Student: The target is an SRPBCC family protein: MVEARSDVILPVSPEAAFAAVSDLDHADWLPAVRGVRHIGGPSGGVGARYEVEAGFVGRHLRGVLVCRELSPPRRLVMVLEEGLDLTITVDVAAAGGGCSVEIAARYSVGSGPLAGAVERASQGAARRETARACEQLAGRFGRKVNQQRPA

The starting binder is: SKKKKEELKEIIKDLIKDILIKFFPFEVNDEIFKLLDEKPKESLEYLIENGDKELVEKFKKLAGEFTKEELKEIHKEALEEVKKEVQ

This is the structural model for those sequences.
């Protein structure tokens, strides 16, 4: 079991940031996932199930992310039900005039004599993906700086 | 036989691809290919432990017809072919 995490400071309220990350039907901030589709459970709630697709070189990995925890505006936990043993945690907190968002991936690549080495070999890639997710969120809010809404 | 060797090689390739896309959905890098190549016995054990159960069963049905050294060589060939397909 290994963990990779990244964080970013955003110029928006914790509530605005959390609304964006918890809207998984529009999860363009998940760069490793090529498609997300709601397939069951309460949309935007605990127990919501999303079919996700990841792939390369014409091959597809299909999995199901399930919302395990939704505590607005603070915390979202998603788990991958099939395939990789993966938990994604998003934590949001007030920071200065905006918020901090931390994205963590915790995962296991199975068992056996090589599993630890495989996990370590993958950690750099996992760290880069959490960083990319943070960058996508920052870009999303940066594009709308001049479109302020009343509190 | 040559036919059975090719069949086993394709099964091992499918096991490797299944593991790679399943456990590296973010990015596949050369470090994982190097790791699997450097320790072929351990790599085969890892594929069997964590691989798709239908593929593992197919592997087990054919693997008994080969020596451990032959299995290591077939694994090396399979890994090289997968690496070329990914690039």
């Amino acid at each position: 079991m290994v963990e990779a995490r990244s964080d970013v400071i955003l110029p928006v309220s914790p509530e605005a940031a959390f609304a964006a990350v918890s809207d998984l039907d529009h999860a363009d901030w998940l760069p490793a996932v090529r498609g997300v589709r709601h397939i069951g459970g309460p949309s935007g709630g605990v127990g919501a199930r999303y079919e996700v697709e990841a792939g390369f070189v014409g091959r597809h990995l299909r999995g199901v992310l399930v919302c395990r925890e939704l505590s607005p505006p603070r915390r979202l936990v998603m788990v991958l039900e099939e395939g990789l043993d993966l938990t994604i945690t998003v934590d949001v907190a007030a920071a200065g005039g905006g918020c901090s968002v931390e994205i963590a991936a915790r995962y296991s690549v199975g068992s056996g004599p090589l599993a630890g080495a495989v996990e370590r070999a993958s950690q750099g890639a996992a760290r880069r993906e959490t960083a990319r997710a943070c960058e996508q969120l920052a870009g999303r809010f940066g594009r709308k700086v001049n479109q302020q809404r009343p509190a | 036989s040559k036919k059975k060797k090719e069949e086993l090689k394709e099964i091992i390739k499918d096991l490797i691809k299944d593991i790679l896309i399943k456990f590296f959905p973010f990015e596949v890098n050369d470090e994982i290919f190097k790791l699997l190549d450097e320790k072929p016995k351990e790599s085969l054990e890892y594929l069997i432990e964590n691989g798709d159960k239908e593929l593992v069963e197919k592997f087990k049905k054919l693997a008994g017809e080969f020596t451990k050294e032959e299995l290591k060589e077939i694994h090396k060939e399979a890994l090289e072919e997968v690496k070329k397909e990914v690039q």

Tutor: All structures and binding changes here are computational predictions, unconfirmed by measurement.

Student: What does K17E/F24I/K39I do to the binder?

Tutor: Predicted affinity decreases sharply. Originally, Lys17 sits near the target's like-charged Arg59, Phe24 lies against target Val118 and Ser122, and Lys39 against target Leu114. The variant has no reliable placement, so contacts cannot explain the loss.

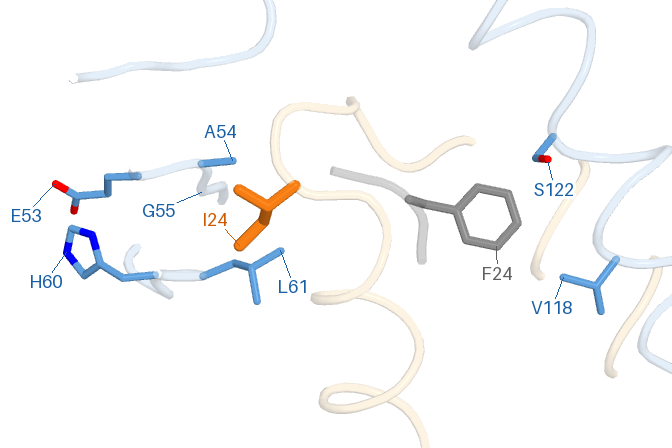
F24I overlaid on the earlier pose, with the old side chain gray, the new one orange and target residues, including Val118 and Ser122, blue. Each close-up shows one of several predicted models, with close polar atoms joined by dashes; only those that persist from model to model count as bonds in the text.

Student: And I19E/I21V/E27G?

Tutor: This is predicted to bind more tightly and becomes the parent sequence. In helix 1, Glu19 only grazes the target, while Val21 keeps target Leu61 and trades Phe56 and Arg59 for Val57. Gly27 gives up a salt bridge to target Arg128 but removes a negative charge near Glu129. Binder Asp18 also pairs with target Arg59. Any of these could contribute.

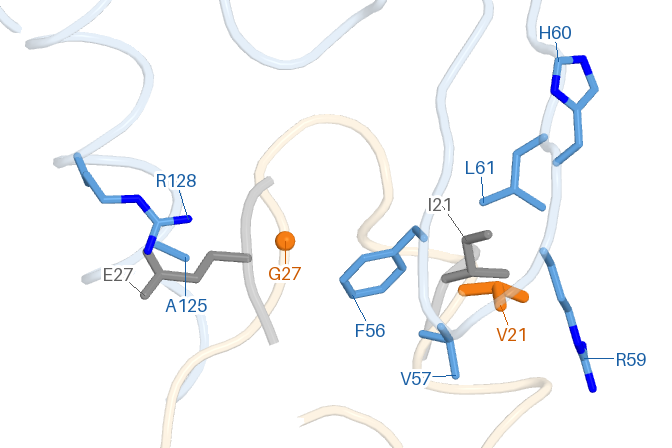
I21V/E27G with target Val57, Leu61 and Arg128.

Student: How about S43T/Y46F/E49Q in helix 3?

Tutor: It is predicted to be strongly deleterious. Thr43 remains peripheral. Phe46 contacts target Pro113 in place of Val118, and Gln49 swaps a hydrogen bond to target Ser111 for one to the Gly112 backbone. Binder residues 23, 24 and 26 each lose a hydrophobic contact, suggesting a wider disturbance.

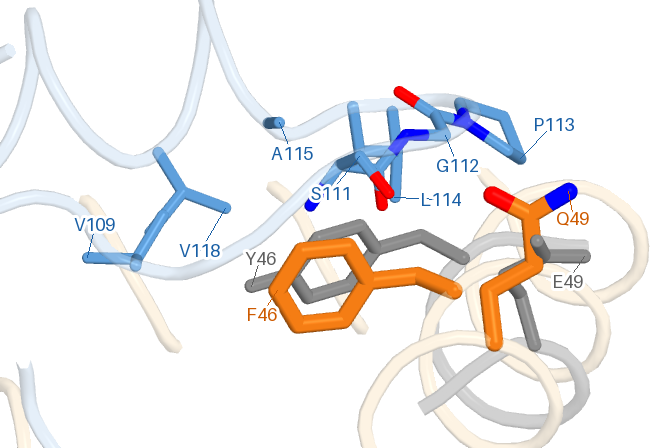
Y46F/E49Q with target Ser111, Gly112, Pro113 and Val118.

Student: What about E19Y/F24Y/N50F?

Tutor: Predicted binding is much weaker. Tyr19 hardly reaches the target. The loop's Phe24, which in the parent sequence meets target Val52, Phe56 and Leu61, keeps only Leu61 of these as tyrosine, adding Val33, Ala54 and Leu80. A hydroxyl may suit that nonpolar patch poorly. Phe50 also loses asparagine's hydrogen bond to the target's Ser111 backbone.

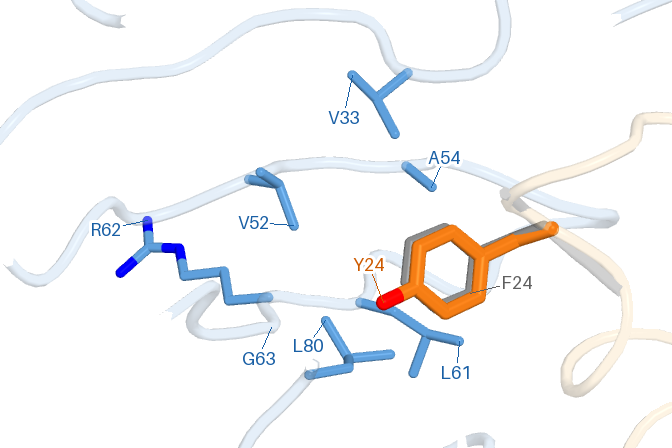
F24Y with target Val33, Val52, Leu61 and Leu80.

Student: What happens with I32V/S43F/N50H?

Tutor: Predicted affinity falls steeply, and no dependable complex emerges. Ile32 and Ser43 only brush the target beforehand, while Asn50 bonds to its Ser111 backbone. The responsible substitution cannot be identified.

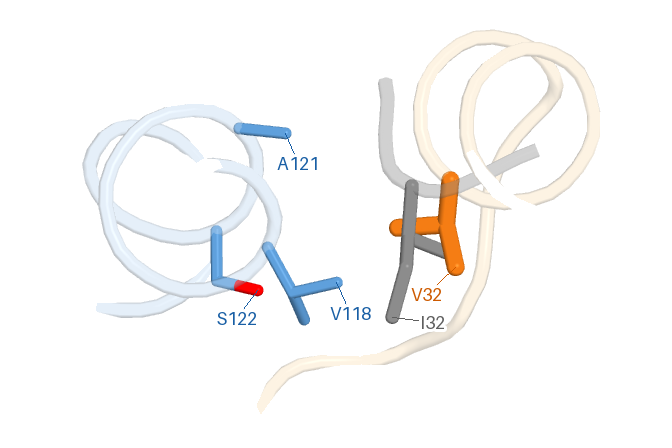
I32V with target Val118, Ala121 and Ser122.

Student: And F24L/V28I/E45K?

Tutor: That is predicted to bind more weakly. Leu24 keeps target Leu61 but exchanges Val52 and Phe56 for Ala54 and Arg62. Ile28 loses valine's contact with target Phe56, while Lys45 settles against target Pro113. The loop's altered fit may outweigh that gain.

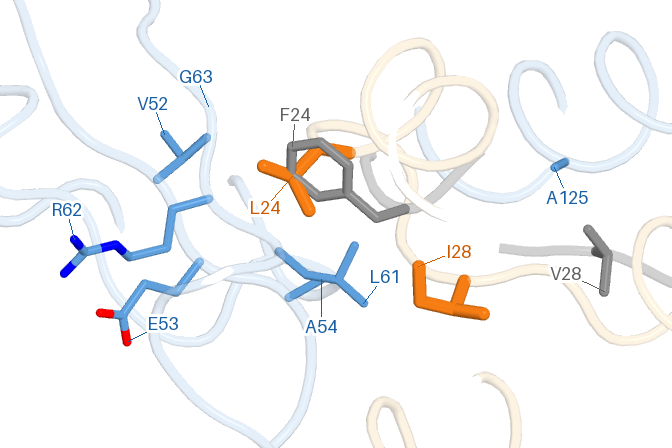
F24L/V28I with target Val52, Ala54, Leu61 and Arg62.

Student: What about methionines, F26M/V28M?

Tutor: They are predicted to be highly deleterious. Met28 still meets target Phe56. Met26 retains the target helix at Ala125, Ala126 and Glu129 but loses Leu84 and Tyr107. The phenylalanine ring probably spans these surfaces better than a flexible chain.

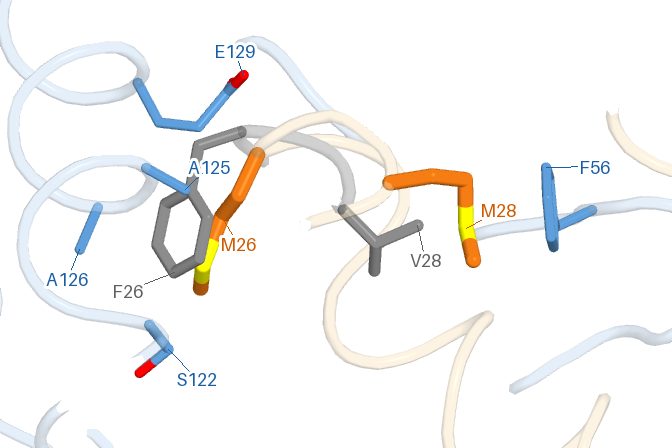
F26M/V28M near target Phe56, Ala125 and Glu129, with the old binder overlaid on the new pose.

Student: And N29D alone?

Tutor: Predicted affinity increases, and the substitution is kept. Asn29 only skims the target helix, whereas Asp29 forms a salt bridge with target Arg128. The two side chains are similar in size, so the charge is the likely cause.

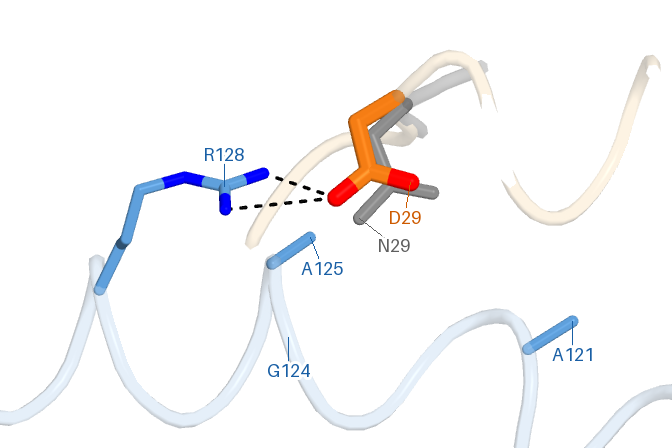
N29D with target Ala125 and Arg128.

Student: How does E31S/N50H fare?

Tutor: It is predicted to be beneficial, and both substitutions join the parent sequence. Ser31 rests on target Ala121, as glutamate does. His50 keeps the hydrogen bond to the target's Ser111 backbone, adds one to the Val109 backbone and leans on that residue. This plausibly helps, though N50H is not isolated and also appears in the much weaker prediction for I32V/S43F/N50H.

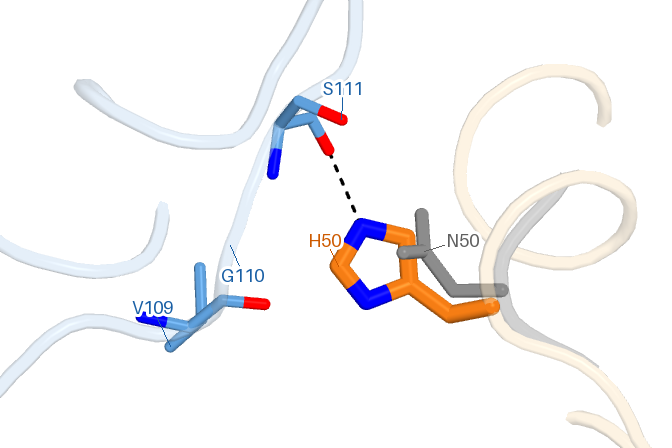
N50H with target Val109, Gly110 and Ser111.

Student: What does K17I/L36Q/E42Q do?

Tutor: It is predicted to bind far more weakly. In the parent sequence, Lys17 lies along target Val57 and Arg59, Glu42 meets target Leu114, and Leu36 just reaches it. The variant's position is too uncertain to show what changes.

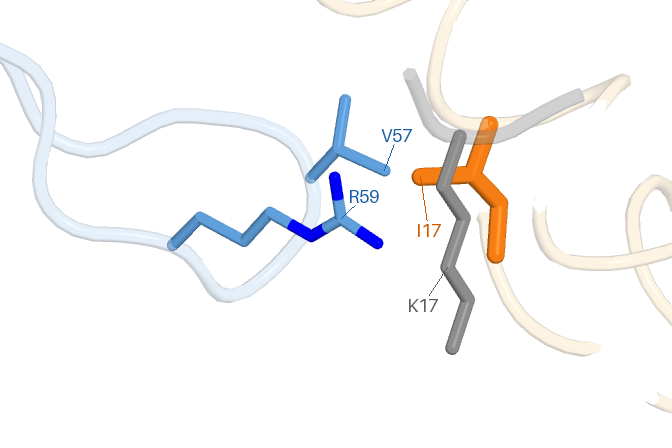
K17I overlaid on the earlier pose, with target Val57 and Arg59.

Student: And D29N/Y46F?

Tutor: A large decrease in affinity is predicted. Asn29 replaces the salt bridge to target Arg128 with a hydrogen bond to the Ala121 backbone, undoing the earlier gain. Tyr46 covers target Val109, Leu114, Ala115 and Val118, but Phe46 keeps only Leu114. Both substitutions probably contribute.

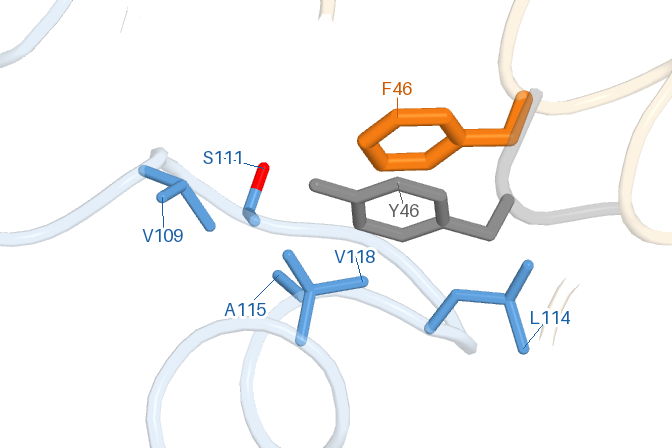
Y46F with target Val109, Leu114, Ala115 and Val118.

Student: What about L20I/V21I in helix 1?

Tutor: The pair is predicted to be strongly deleterious. Ile20 moves onto target Phe56, and Ile21 leaves target Val57 for Ala54, Phe56 and His60 while keeping Leu61. However, binder Phe24 loses target Phe56, and Phe26 loses target Leu84. The new bulk may displace the loop.

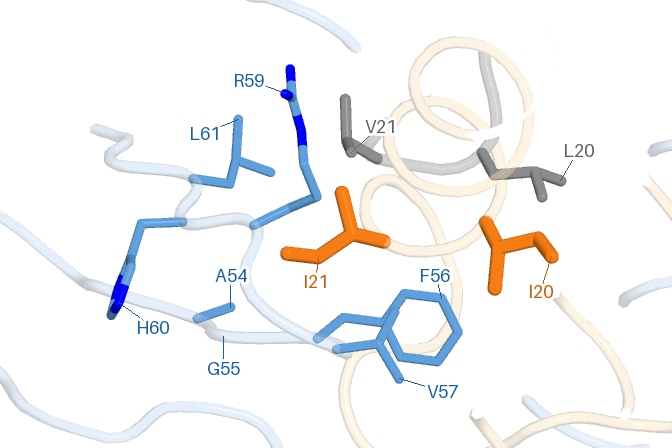
L20I/V21I with target Ala54, Phe56, Val57 and His60.

Student: How about K22H/F24V?

Tutor: Predicted binding weakens greatly, with no trustworthy placement. Beforehand, Lys22 meets target Leu84, and Phe24 covers target Val52, Ala54, Phe56 and Leu61. Valine may be too small for that patch, though no new contacts support this inference.

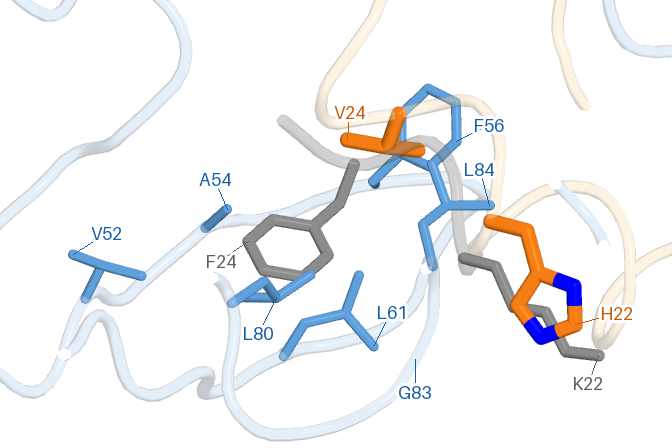
K22H/F24V overlaid on the earlier pose, with target Val52, Phe56, Leu61 and Leu84.

Student: And F26N/Y46F?

Tutor: This is predicted to bind much more weakly. The binder shifts, and small, polar Asn26 holds none of phenylalanine's contacts, from target Leu84 and Tyr107 to the helix. Phe46 loses target Val109 and Ala115. Two aromatic anchors seem to be compromised at once.

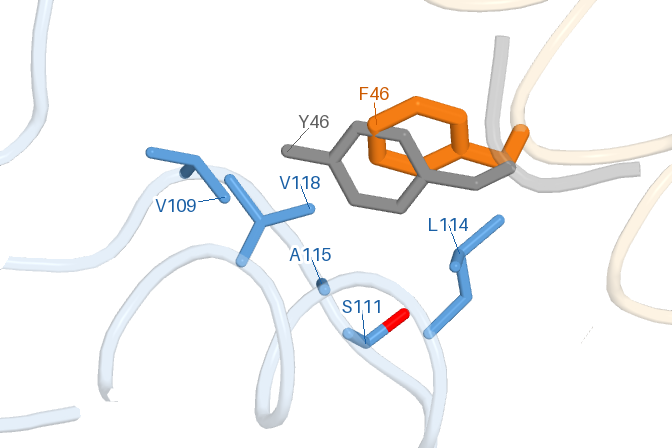
Y46F with target Val109, Ala115 and Val118.

Student: What happens with F24I/V28F?

Tutor: Predicted affinity drops substantially. Like leucine, Ile24 exchanges target Val52 and Phe56 for Arg62, while Phe28 meets the same target Phe56 as valine. Binder Val21 also loses target Val57. Isoleucine may fill the ring's space poorly, but its effect is not separable.

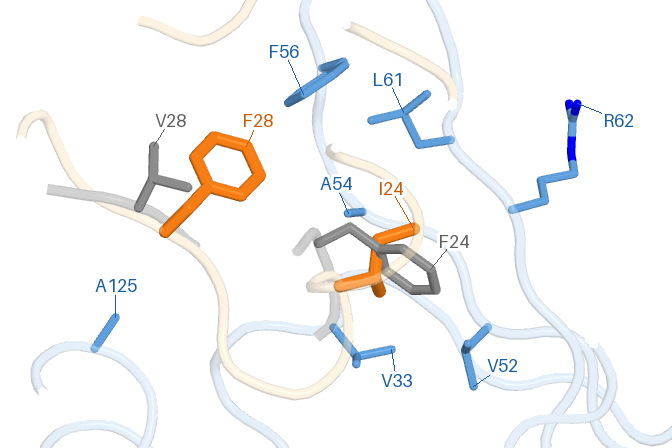
F24I/V28F with target Val52, Phe56 and Arg62.

Student: And V28I by itself?

Tutor: It is predicted to be deleterious. Ile28 still touches target Phe56, and neighbouring binder residues even gain contacts, so these do not explain the result. Since methionine and phenylalanine here also accompany weaker predictions, space may be limited.

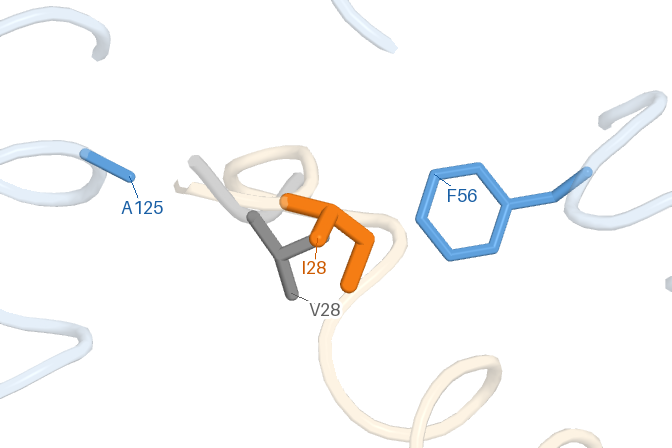
V28I with target Phe56 and Ala125.

Student: What about G27M/D29L/K39L?

Tutor: Much weaker binding is predicted, without a credible arrangement of the complex. Gly27 and Lys39 have only marginal target contacts beforehand. Leu29 cannot form the salt bridge to target Arg128, and methionine may restrict a loop shape that glycine permits.

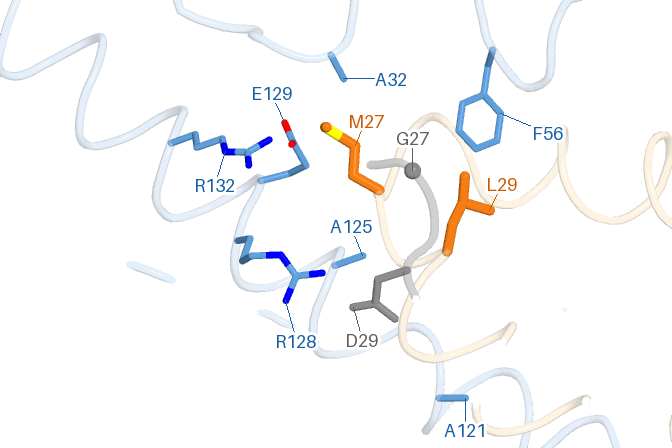
G27M/D29L overlaid on the earlier pose, with target Phe56, Ala125 and Arg128.

Student: And L20F/E49L/V86A?

Tutor: This variant is predicted to bind more tightly and is carried forward. Phe20 rests against target Phe56, which leucine only grazes, and Ala86 in helix 5 moves from target Val57 to Phe56. Leu49 replaces a hydrogen bond to target Ser111 with nonpolar contact. Binder Phe24 loses target Phe56, but Lys17 gains it. Better enclosure of that ring may help, though no single substitution can be credited.

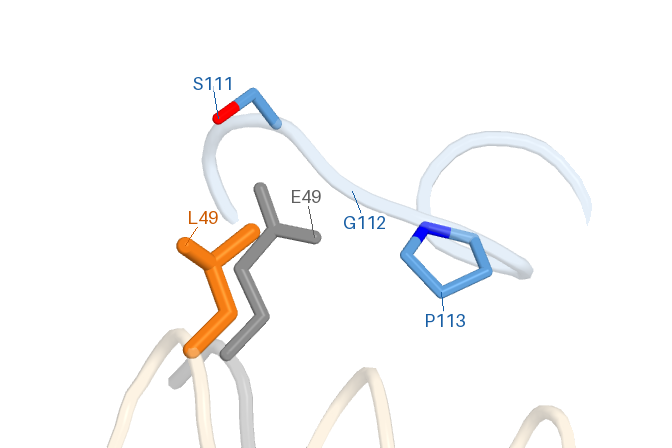
E49L with target Ser111, Gly112 and Pro113.

Student: Which design is best overall?

Tutor: The one combining I19E/L20F/I21V/E27G/N29D/E31S/E49L/N50H/V86A, which is predicted to bind far more tightly than the start: SKKKKEELKEIIKDLIKDEFVKFFPFGVDDSIFKLLDEKPKESLEYLILHGDKELVEKFKKLAGEFTKEELKEIHKEALEEVKKEAQ

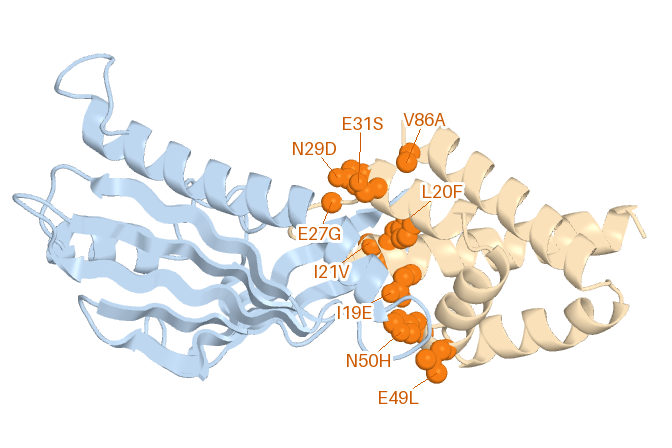
The final complex, with the target pale blue, the binder pale orange and side chains that differ from the start as orange spheres.

Student: What does this target want from a binder?

Tutor: The predictions favor an aromatic core. Binder Phe24 sits on the target's strand residues Val52, Ala54, Leu61 and Leu80, while Phe26 links target Leu84 and Tyr107 to the helix. Binder Phe23 and Tyr46 both cover target Val109 and Val118. Around target Phe56, they favor binder Phe20 with compact Val21, Val28 and Ala86.

At the edges, the favored design places acids opposite arginines: binder Asp14 and Asp18 with target Arg59, and Asp29 with target Arg128. Binder His50 supplies a hydrogen bond to the target's Ser111 backbone.

The predictions argue against replacing binder Phe24, Phe26 or Tyr46, even with similar residues, and against enlarging Val28 or neutralizing Asp29. Only N29D and V28I are assessed alone, so the other preferences are inferred from combinations.